# An antibody Fv against a ChsH2 zinc ribbon protein

The starting design is an antibody Fv set against a ChsH2 rubredoxin-like zinc ribbon domain-containing protein from Patulibacter, possibly just one domain of it.

Target: MSTPLRIPICDRCALALWPPRTLCPRCGGGAWREGDGSRGRAEQTTDLTGDGAPRLATVRLDAGPVVIARAPGVAAGDRVTLSLDAGALQADPDPGSHDRG

Starting design: VH: EVQLQQSGPELVKPGASVKISCKASGYTFKSNYMNWMKQSPEKSLEWIGEIDIHKGKTTDNQKFKAKATLTVDKSSSTAYMQLKSLTSEDSAVYYCARGAFYYWGQGTSVTVSS VL: DIVLTQSPASLAVSLGQRATISCRASESLGLDGFTALQWYQQKPGQPPKVLIYAGPSRDSGVPARFSGSGSGTDFSLNIHPVEEDDIAMYFCQQFLDMPRTFGGGTKLEIK

Computed backbone of the complex, before any changes:
Amino acid sequence: MSTPLRIPICDRCALALWPPRTLCPRCGGGAWREGDGSRGRAEQTTDLTGDGAPRLATVRLDAGPVVIARAPGVAAGDRVTLSLDAGALQADPDPGSHDRG
Amino acid sequence: EVQLQQSGPELVKPGASVKISCKASGYTFKSNYMNWMKQSPEKSLEWIGEIDIHKGKTTDNQKFKAKATLTVDKSSSTAYMQLKSLTSEDSAVYYCARGAFYYWGQGTSVTVSS
Amino acid sequence: DIVLTQSPASLAVSLGQRATISCRASESLGLDGFTALQWYQQKPGQPPKVLIYAGPSRDSGVPARFSGSGSGTDFSLNIHPVEEDDIAMYFCQQFLDMPRTFGGGTKLEIK
């Protein structure tokens, strides 16, 4: 079962990032809270070759980080919802984000 | 849920000092920094400074450096702010906050009476 | 110190209409994909509550009618449609530098 992406936010300088780190690269702080990382926009997509190979997308999260996610049915420019499914990032198109099936 | 519990309201005379406490409870175990803010009667917010809960090191807004002293008792997860040489300009609500200001105390009203 | 100038100081809006609150910074708050700006709602007798972080990011549980926008030095908080529960003070705040600084606040009322 997938869960909406939660991202670390530095508790000193509010930098949001992915993947998690022990120390904040901006301010050196060592403490983090959770923020919402579940919303973003696909910037680029790539179809990998091979049987069963997934579409990948680069997704800019609303909180700022760019992540790479498995992205079936996603086109560049789409609003997407990010989730973590068995340790892998998944991006799904938001309702009405594009008109192709 | 994370909660920050502040000490109760203070009514004091000019020239006195007060010490406000802020006790953390719940689960912000990894948060290291407690921030302090002043909110004037006109509702403006000003950052007083921050203190590292574990190390006790402070970063102070220079405007408040002579007015406020931040300390911490690590064993009780309690931060303190002492305000000295109080005047009517110090009458305000004071807040503590952690987690990049995601978690706030309920506020402590300080009234400096003539 | 980074100065944040909010406008208007007070805003009266009819239920169901749009409220727009401006926050202007004395220097750019952008950091390579990250915007060092947060928005708060403060209801009477309560501490501030985070609505929007990192520029446009809506916090968990915040209704979709709240949105943040802007970049560089000019930012907006939009509330549409305005509901009675939105009567509050609203503040912007920057995390680019120390001292941390806040906007002067905007009081939202229903007319």

Nothing here has been measured: structures and binding effects alike are a model's predictions. H: and L: mark the antibody's heavy and light chains, each numbered sequentially; unprefixed residues are the target's.

The heavy chain meets Asp11, Arg12 and Arg33, with H:Glu50 forming a salt bridge to Arg12. The light chain covers Cys13 to Leu15 and Arg26, and its CDR-L2 reaches Arg39, Asp62 and Ala63. Each round mutates the template, the best design so far.

## CDR-L2 beside Asp62

L:Pro56 only grazes Asp62. How is predicted binding affected by mutating L:proline 56 to arginine?

Positively, and the variant becomes the template. L:Arg56 packs against Asp62, though H:Ala100 stops packing on Asp11. No salt bridge appears, but a long, positive side chain plausibly suits this acidic neighbour.

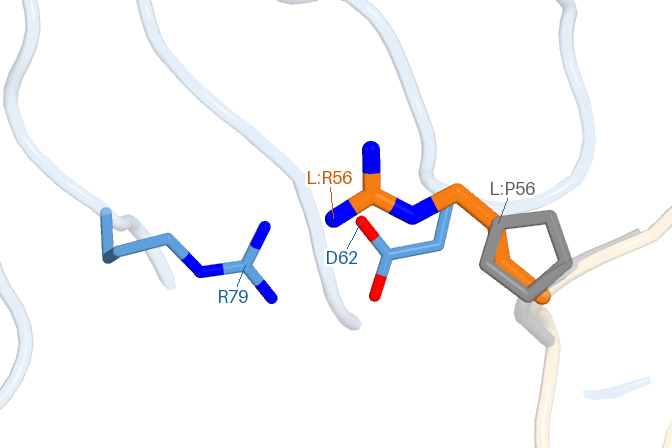
L:proline 56 to arginine near Asp62 and Arg79, with the old side chain gray, the new one orange and target residues blue. The close-ups each come from a single predicted structure, whose polar contacts are dashed; the discussion ignores those that don't recur across predictions.

L:Arg56 now rests on Asp62. Does mutating L:arginine 56 to aspartate leave predicted binding intact?

No, it impairs it, so arginine stays. The aspartate hardly reaches Asp62, and L:Ser57 no longer packs on Ala63. Shorter reach and like charges are the likely causes.

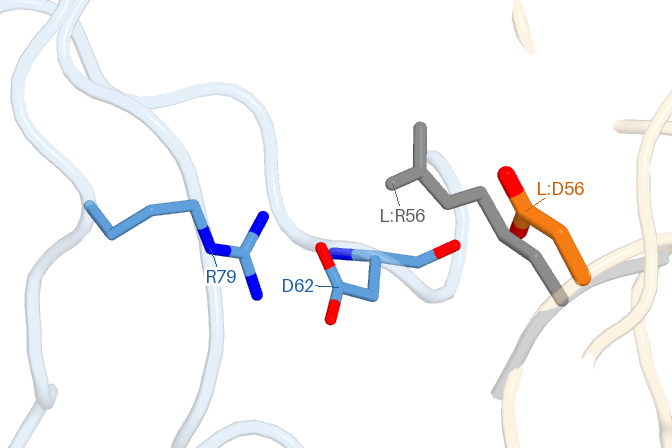
L:arginine 56 to aspartate, with Asp62 and Arg79.

## CDR-H3 and the light-chain loops

H:Tyr102 packs on Arg33. Going by the prediction, would I regret ordering H:tyrosine 102 to histidine?

Probably; computed binding gets much worse, and tyrosine is kept. The model cannot place this variant reliably. Tyrosine's larger, electron-rich ring may be a better surface for arginine to lie against.

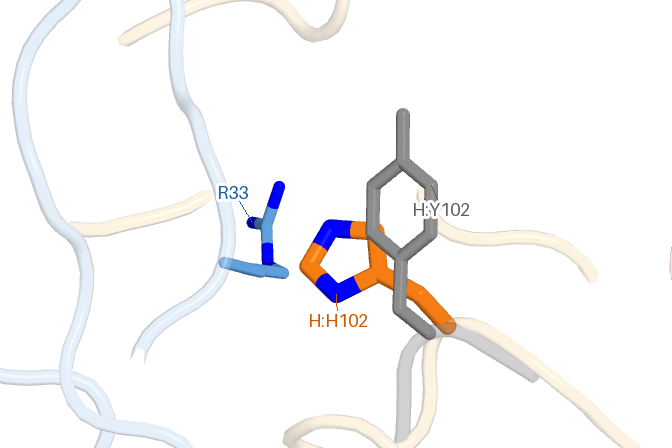
H:tyrosine 102 to histidine beside Arg33, overlaid on the template's pose.

H:Ala100 touches Ala14 and hydrogen-bonds to Asp11, backbone to backbone. How does H:alanine 100 to serine fare against the template?

It is predicted to fare better and takes over as template. Serine keeps those contacts, packs on Asp11, and hydrogen-bonds to Arg33 and the Cys10 backbone. A small hydroxyl seems to satisfy nearby polar groups without crowding them.

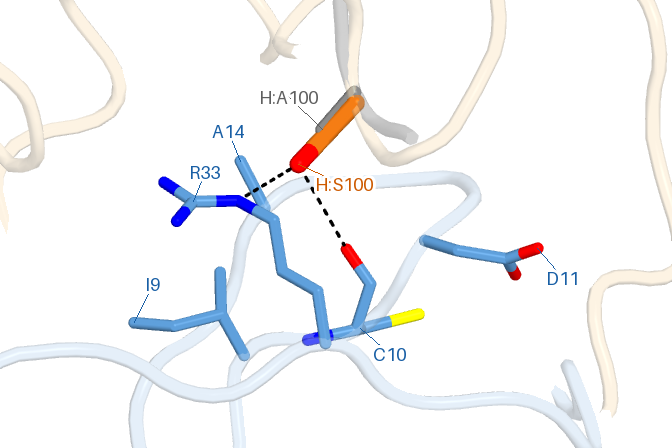
H:alanine 100 to serine among Cys10, Asp11, Ala14 and Arg33.

L:Gly33 skims Arg60 and Gly64. L:Phe95 packs on Cys13 and Ala14, its backbone bonding to Arg26, while L:Arg100 hydrogen-bonds to the Arg12 backbone. What is the expected impact of combining L:glycine 33 to serine, L:phenylalanine 95 to glutamate and L:arginine 100 to isoleucine?

Strongly negative, so the template stands. No dependable pose emerges. Putting a charge on a nonpolar patch and removing a hydrogen-bond donor could both hurt, but the mutations cannot be judged separately.

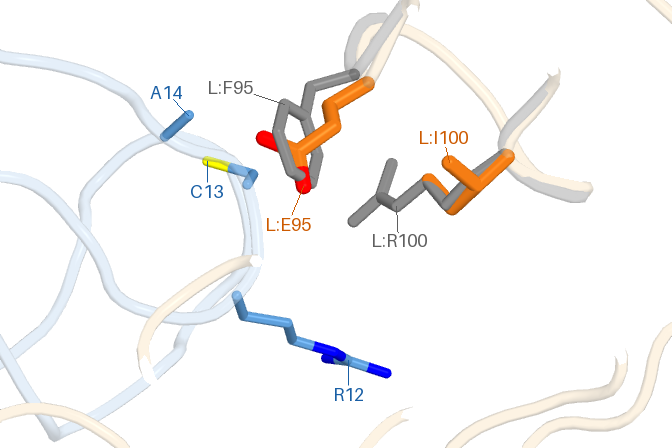
L:phenylalanine 95 to glutamate and L:arginine 100 to isoleucine near Arg12, Cys13 and Ala14, overlaid on the template's pose.

L:Leu96 hydrogen-bonds to Arg26 through its backbone. How is modelled binding affected by L:leucine 96 to tryptophan?

It isn't, really, and leucine remains. The bond survives, and both the tryptophan and L:Phe34 now pack on Arg26. Extra contact need not bring a gain; the backbone may be what matters here.

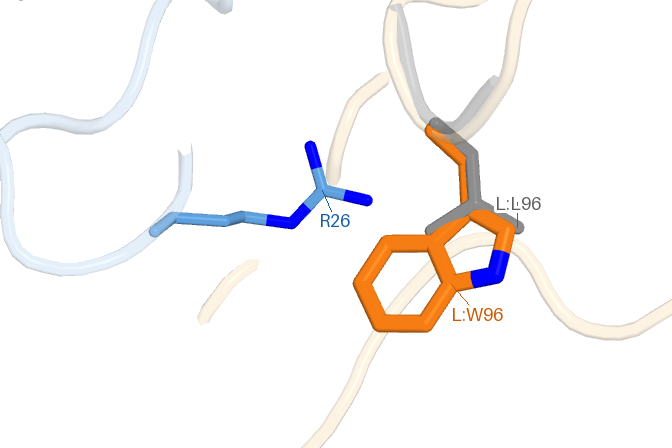
L:leucine 96 to tryptophan beside Arg26.

## Around Arg12 and Arg33

H:Tyr33 lies against Arg12. Does H:tyrosine 33 to glutamate leave computed binding intact?

No, it impairs it severely and is discarded. Glutamate still touches Arg12 but forms no salt bridge, and H:Ser100 loses its bond to Cys10. Arg12 already pairs with H:Glu50, so another acid probably offers less than a ring does.

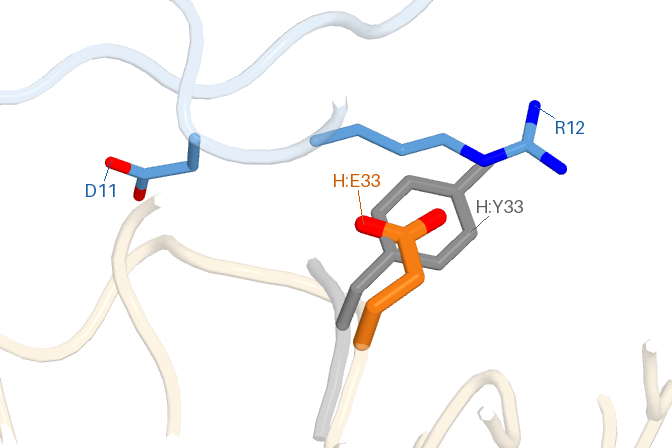
H:tyrosine 33 to glutamate, with Asp11 and Arg12.

H:Tyr33 and L:Arg100 both contact Arg12, and L:Phe34 covers Ala14 and Leu15. Would I regret ordering H:tyrosine 33 to glutamine together with L:phenylalanine 34 to leucine and L:arginine 100 to leucine?

Probably; predicted binding falls sharply, and none is adopted. The model finds no convincing placement. Aromatic packing and the bond to Arg12's backbone are given up together, so the blame cannot be divided.

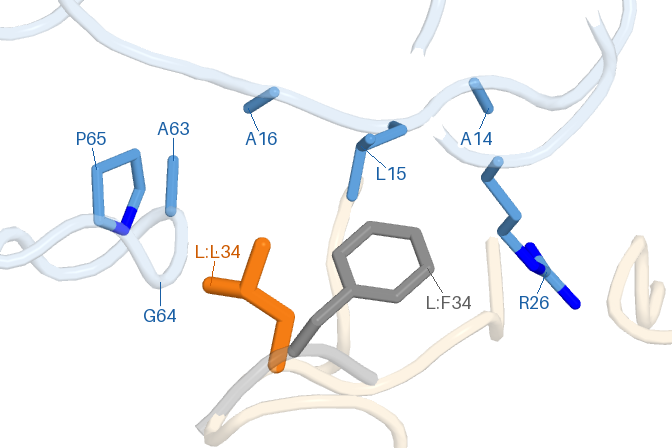
L:phenylalanine 34 to leucine near Ala14, Leu15 and Arg26, overlaid on the template's pose.

L:Asp59 only brushes Arg33. How does L:aspartate 59 to tryptophan compare with the template?

It fares worse in the model, so aspartate stays. Tryptophan packs on Ile9 and Arg33, but H:Tyr102 loses its packing on Arg33 and H:Ser100 its bond to Cys10. The bulky ring apparently displaces more useful contacts.

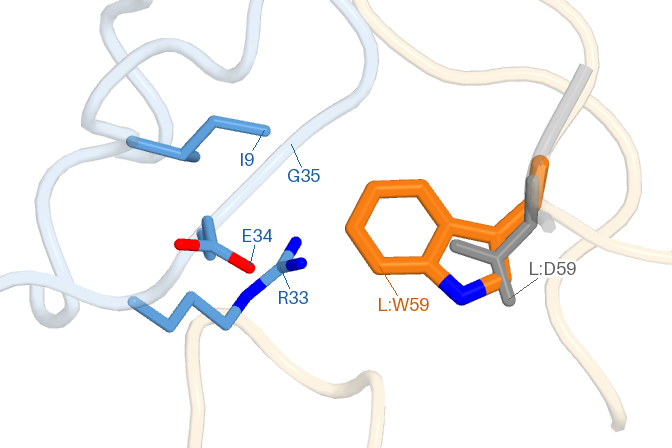
L:aspartate 59 to tryptophan, with Ile9, Arg33, Glu34 and Gly35.

H:Tyr33 still packs on Arg12. How would you describe the predicted impact of H:tyrosine 33 to phenylalanine?

Negligible, most likely; the template keeps tyrosine. Phenylalanine packs on Arg12 too. Taken with the glutamate result, this suggests that the ring matters and the hydroxyl is dispensable.

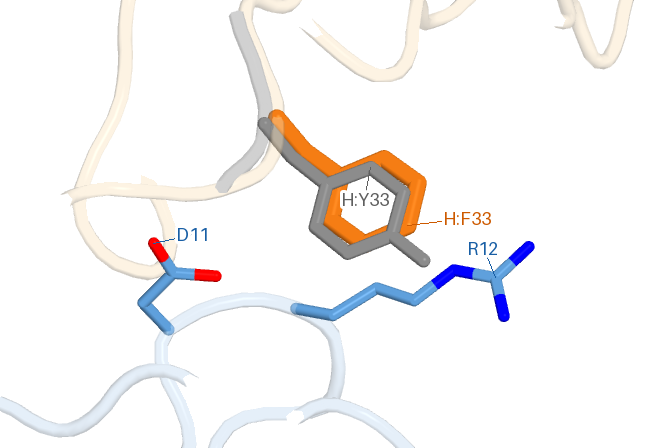
H:tyrosine 33 to phenylalanine, with Asp11 and Arg12.

## Across both chains

H:Tyr102 rests on Arg33, L:Asp32 grazes Arg60, and L:Ser57 packs on Ala63 and hydrogen-bonds to the backbones of Asp62 and Ala63. How is predicted binding affected by combining H:tyrosine 102 to arginine, L:aspartate 32 to leucine and L:serine 57 to glycine?

Very negatively; the template is unchanged. The variant's position is too uncertain to read contacts from. Facing Arg33 with another arginine could be costly, as could losing serine's hydroxyl, but neither is tested alone.

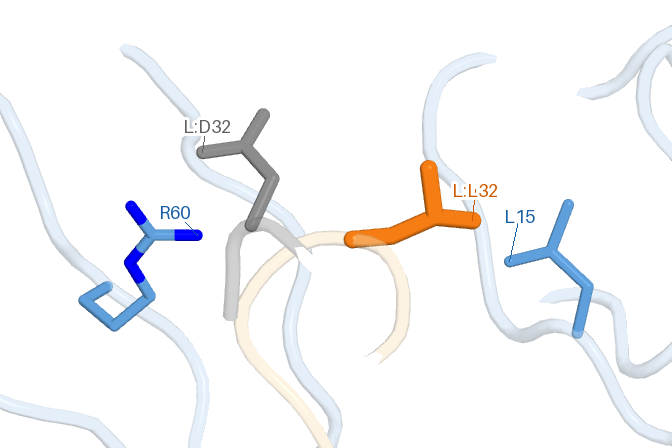
L:aspartate 32 to leucine near Leu15 and Arg60, overlaid on the template's pose.

H:Gly99 bonds to Arg33 through its backbone, H:Tyr102 packs on Arg33, and L:Arg56 on Asp62. Do H:glycine 99 to asparagine, H:tyrosine 102 to valine and L:arginine 56 to lysine together leave modelled binding intact?

No, they impair it greatly and are dropped. Valine and lysine keep their predecessors' partners, but asparagine packs on Asp11 instead of bonding to Arg33, and L:Phe95 loses its bond to Arg26. CDR-H3 may be disturbed, though no single mutation is isolated.

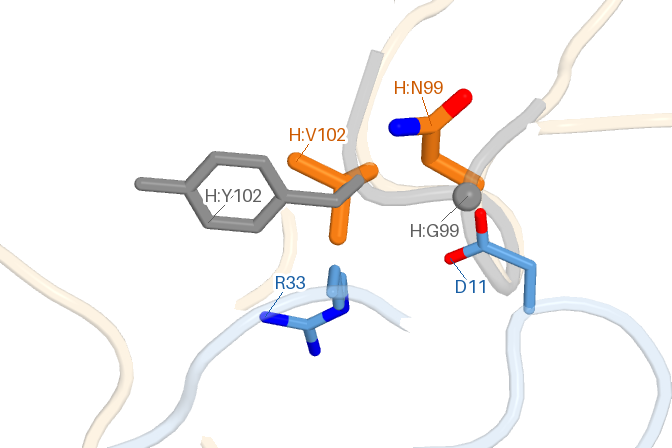
H:glycine 99 to asparagine and H:tyrosine 102 to valine, with Asp11 and Arg33.

H:Ser100 bonds to Cys10, Asp11 and Arg33, H:Tyr102 packs on Arg33, and L:Leu96's backbone holds Arg26. Would I regret ordering H:serine 100 to proline with H:tyrosine 102 to valine and L:leucine 96 to tyrosine?

Probably; binding is predicted to be far worse, so the template holds. No trustworthy pose results. Proline has neither a hydroxyl nor a backbone NH to donate, a plausible problem, but the ring facing Arg33 is also gone.

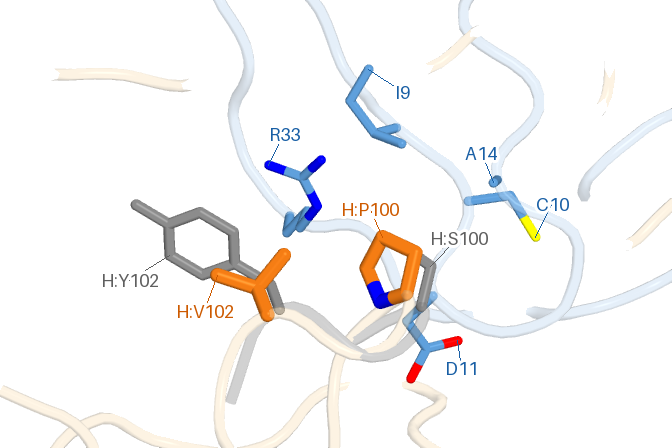
H:serine 100 to proline and H:tyrosine 102 to valine near Cys10, Asp11 and Arg33, overlaid on the template's pose.

## Asp11 and the interface rim

H:Asn32 packs on Ala31 and bonds to Asp11 through its backbone, L:Gly33 skims Arg60 and Gly64, and L:Ser60 makes no lasting contact. How does a variant with H:asparagine 32 to histidine, L:glycine 33 to asparagine and L:serine 60 to tyrosine fare?

It fares better in the prediction and becomes the template. H:His32 hydrogen-bonds to Asp11 and packs on it and Ala31. L:Asn33 bonds to Arg60, while L:Tyr60 packs on Gly35 and Asp36 and bonds to Gly35's backbone.

H:Arg98 also gains a salt bridge to Asp11. H:Ser100 trades its bonds to Cys10 and Arg33 for further bonds to Asp11, and L:Ser57 loses its bond to Ala63. A better-enclosed Asp11 and a wider rim may both help; the credit belongs to the set.

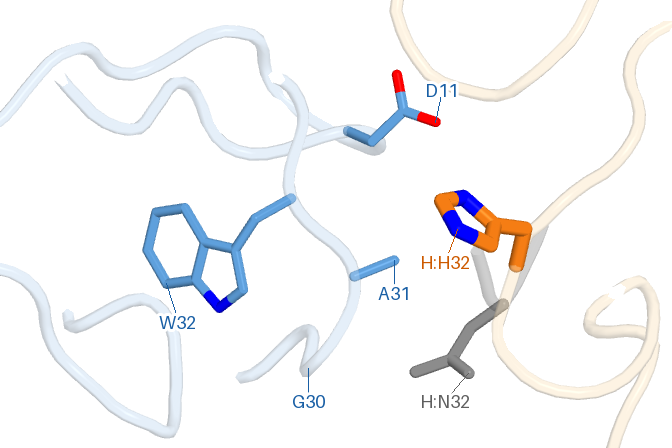
H:asparagine 32 to histidine, with Asp11, Gly30, Ala31 and Trp32.

H:Ser100 now bonds to Asp11 through both side chain and backbone, and packs on Asp11 and Ala14. What is the expected impact of H:serine 100 to alanine?

Strongly negative, most likely, so serine stays. Alanine keeps the packing and backbone bonds but loses the side-chain bond, and a new bond from H:Tyr102 to Arg33 does not compensate. Serine beats alanine in both settings, which points to its hydroxyl.

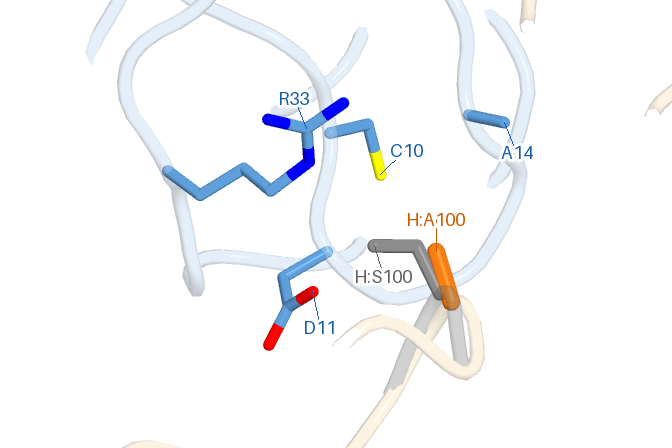
H:serine 100 to alanine among Cys10, Asp11, Ala14 and Arg33.

## What this target wants

The best design carries L:Arg56, H:Ser100, H:His32, L:Asn33 and L:Tyr60. Its interface is confidently modelled, and its predicted binding is far better than the starting design's.

Final design: VH: EVQLQQSGPELVKPGASVKISCKASGYTFKSHYMNWMKQSPEKSLEWIGEIDIHKGKTTDNQKFKAKATLTVDKSSSTAYMQLKSLTSEDSAVYYCARGSFYYWGQGTSVTVSS VL: DIVLTQSPASLAVSLGQRATISCRASESLGLDNFTALQWYQQKPGQPPKVLIYAGRSRDYGVPARFSGSGSGTDFSLNIHPVEEDDIAMYFCQQFLDMPRTFGGGTKLEIK

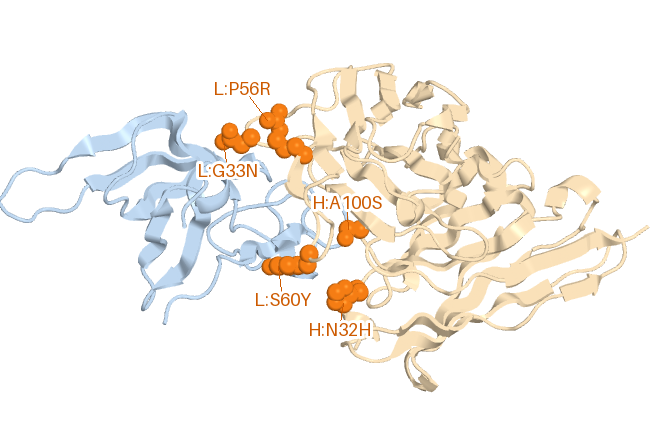
The final complex, with the target pale blue, the binder pale orange and side chains that differ from the start as orange spheres.

The predictions favor hydrogen-bond donors around Asp11, most clearly a small hydroxyl at H:100, joined by H:His32 and H:Arg98. They favor aromatic rings against the target's arginines: tyrosine or phenylalanine at H:33 for Arg12, and tyrosine at H:102 for Arg33. Beside Asp62, they prefer arginine at L:56.

L:Asn33 and L:Tyr60 extend the rim, though they are supported only as a set with H:His32. H:Glu50 and L:Arg100 hold Arg12, and L:Phe34 and L:Phe95 cover the patch around Ala14, but none is tested alone.

The predictions disfavor acids at L:56 or H:33, histidine at H:102 and tryptophan at L:59. Bulk that merely adds contact, as at L:96, brings no computed gain.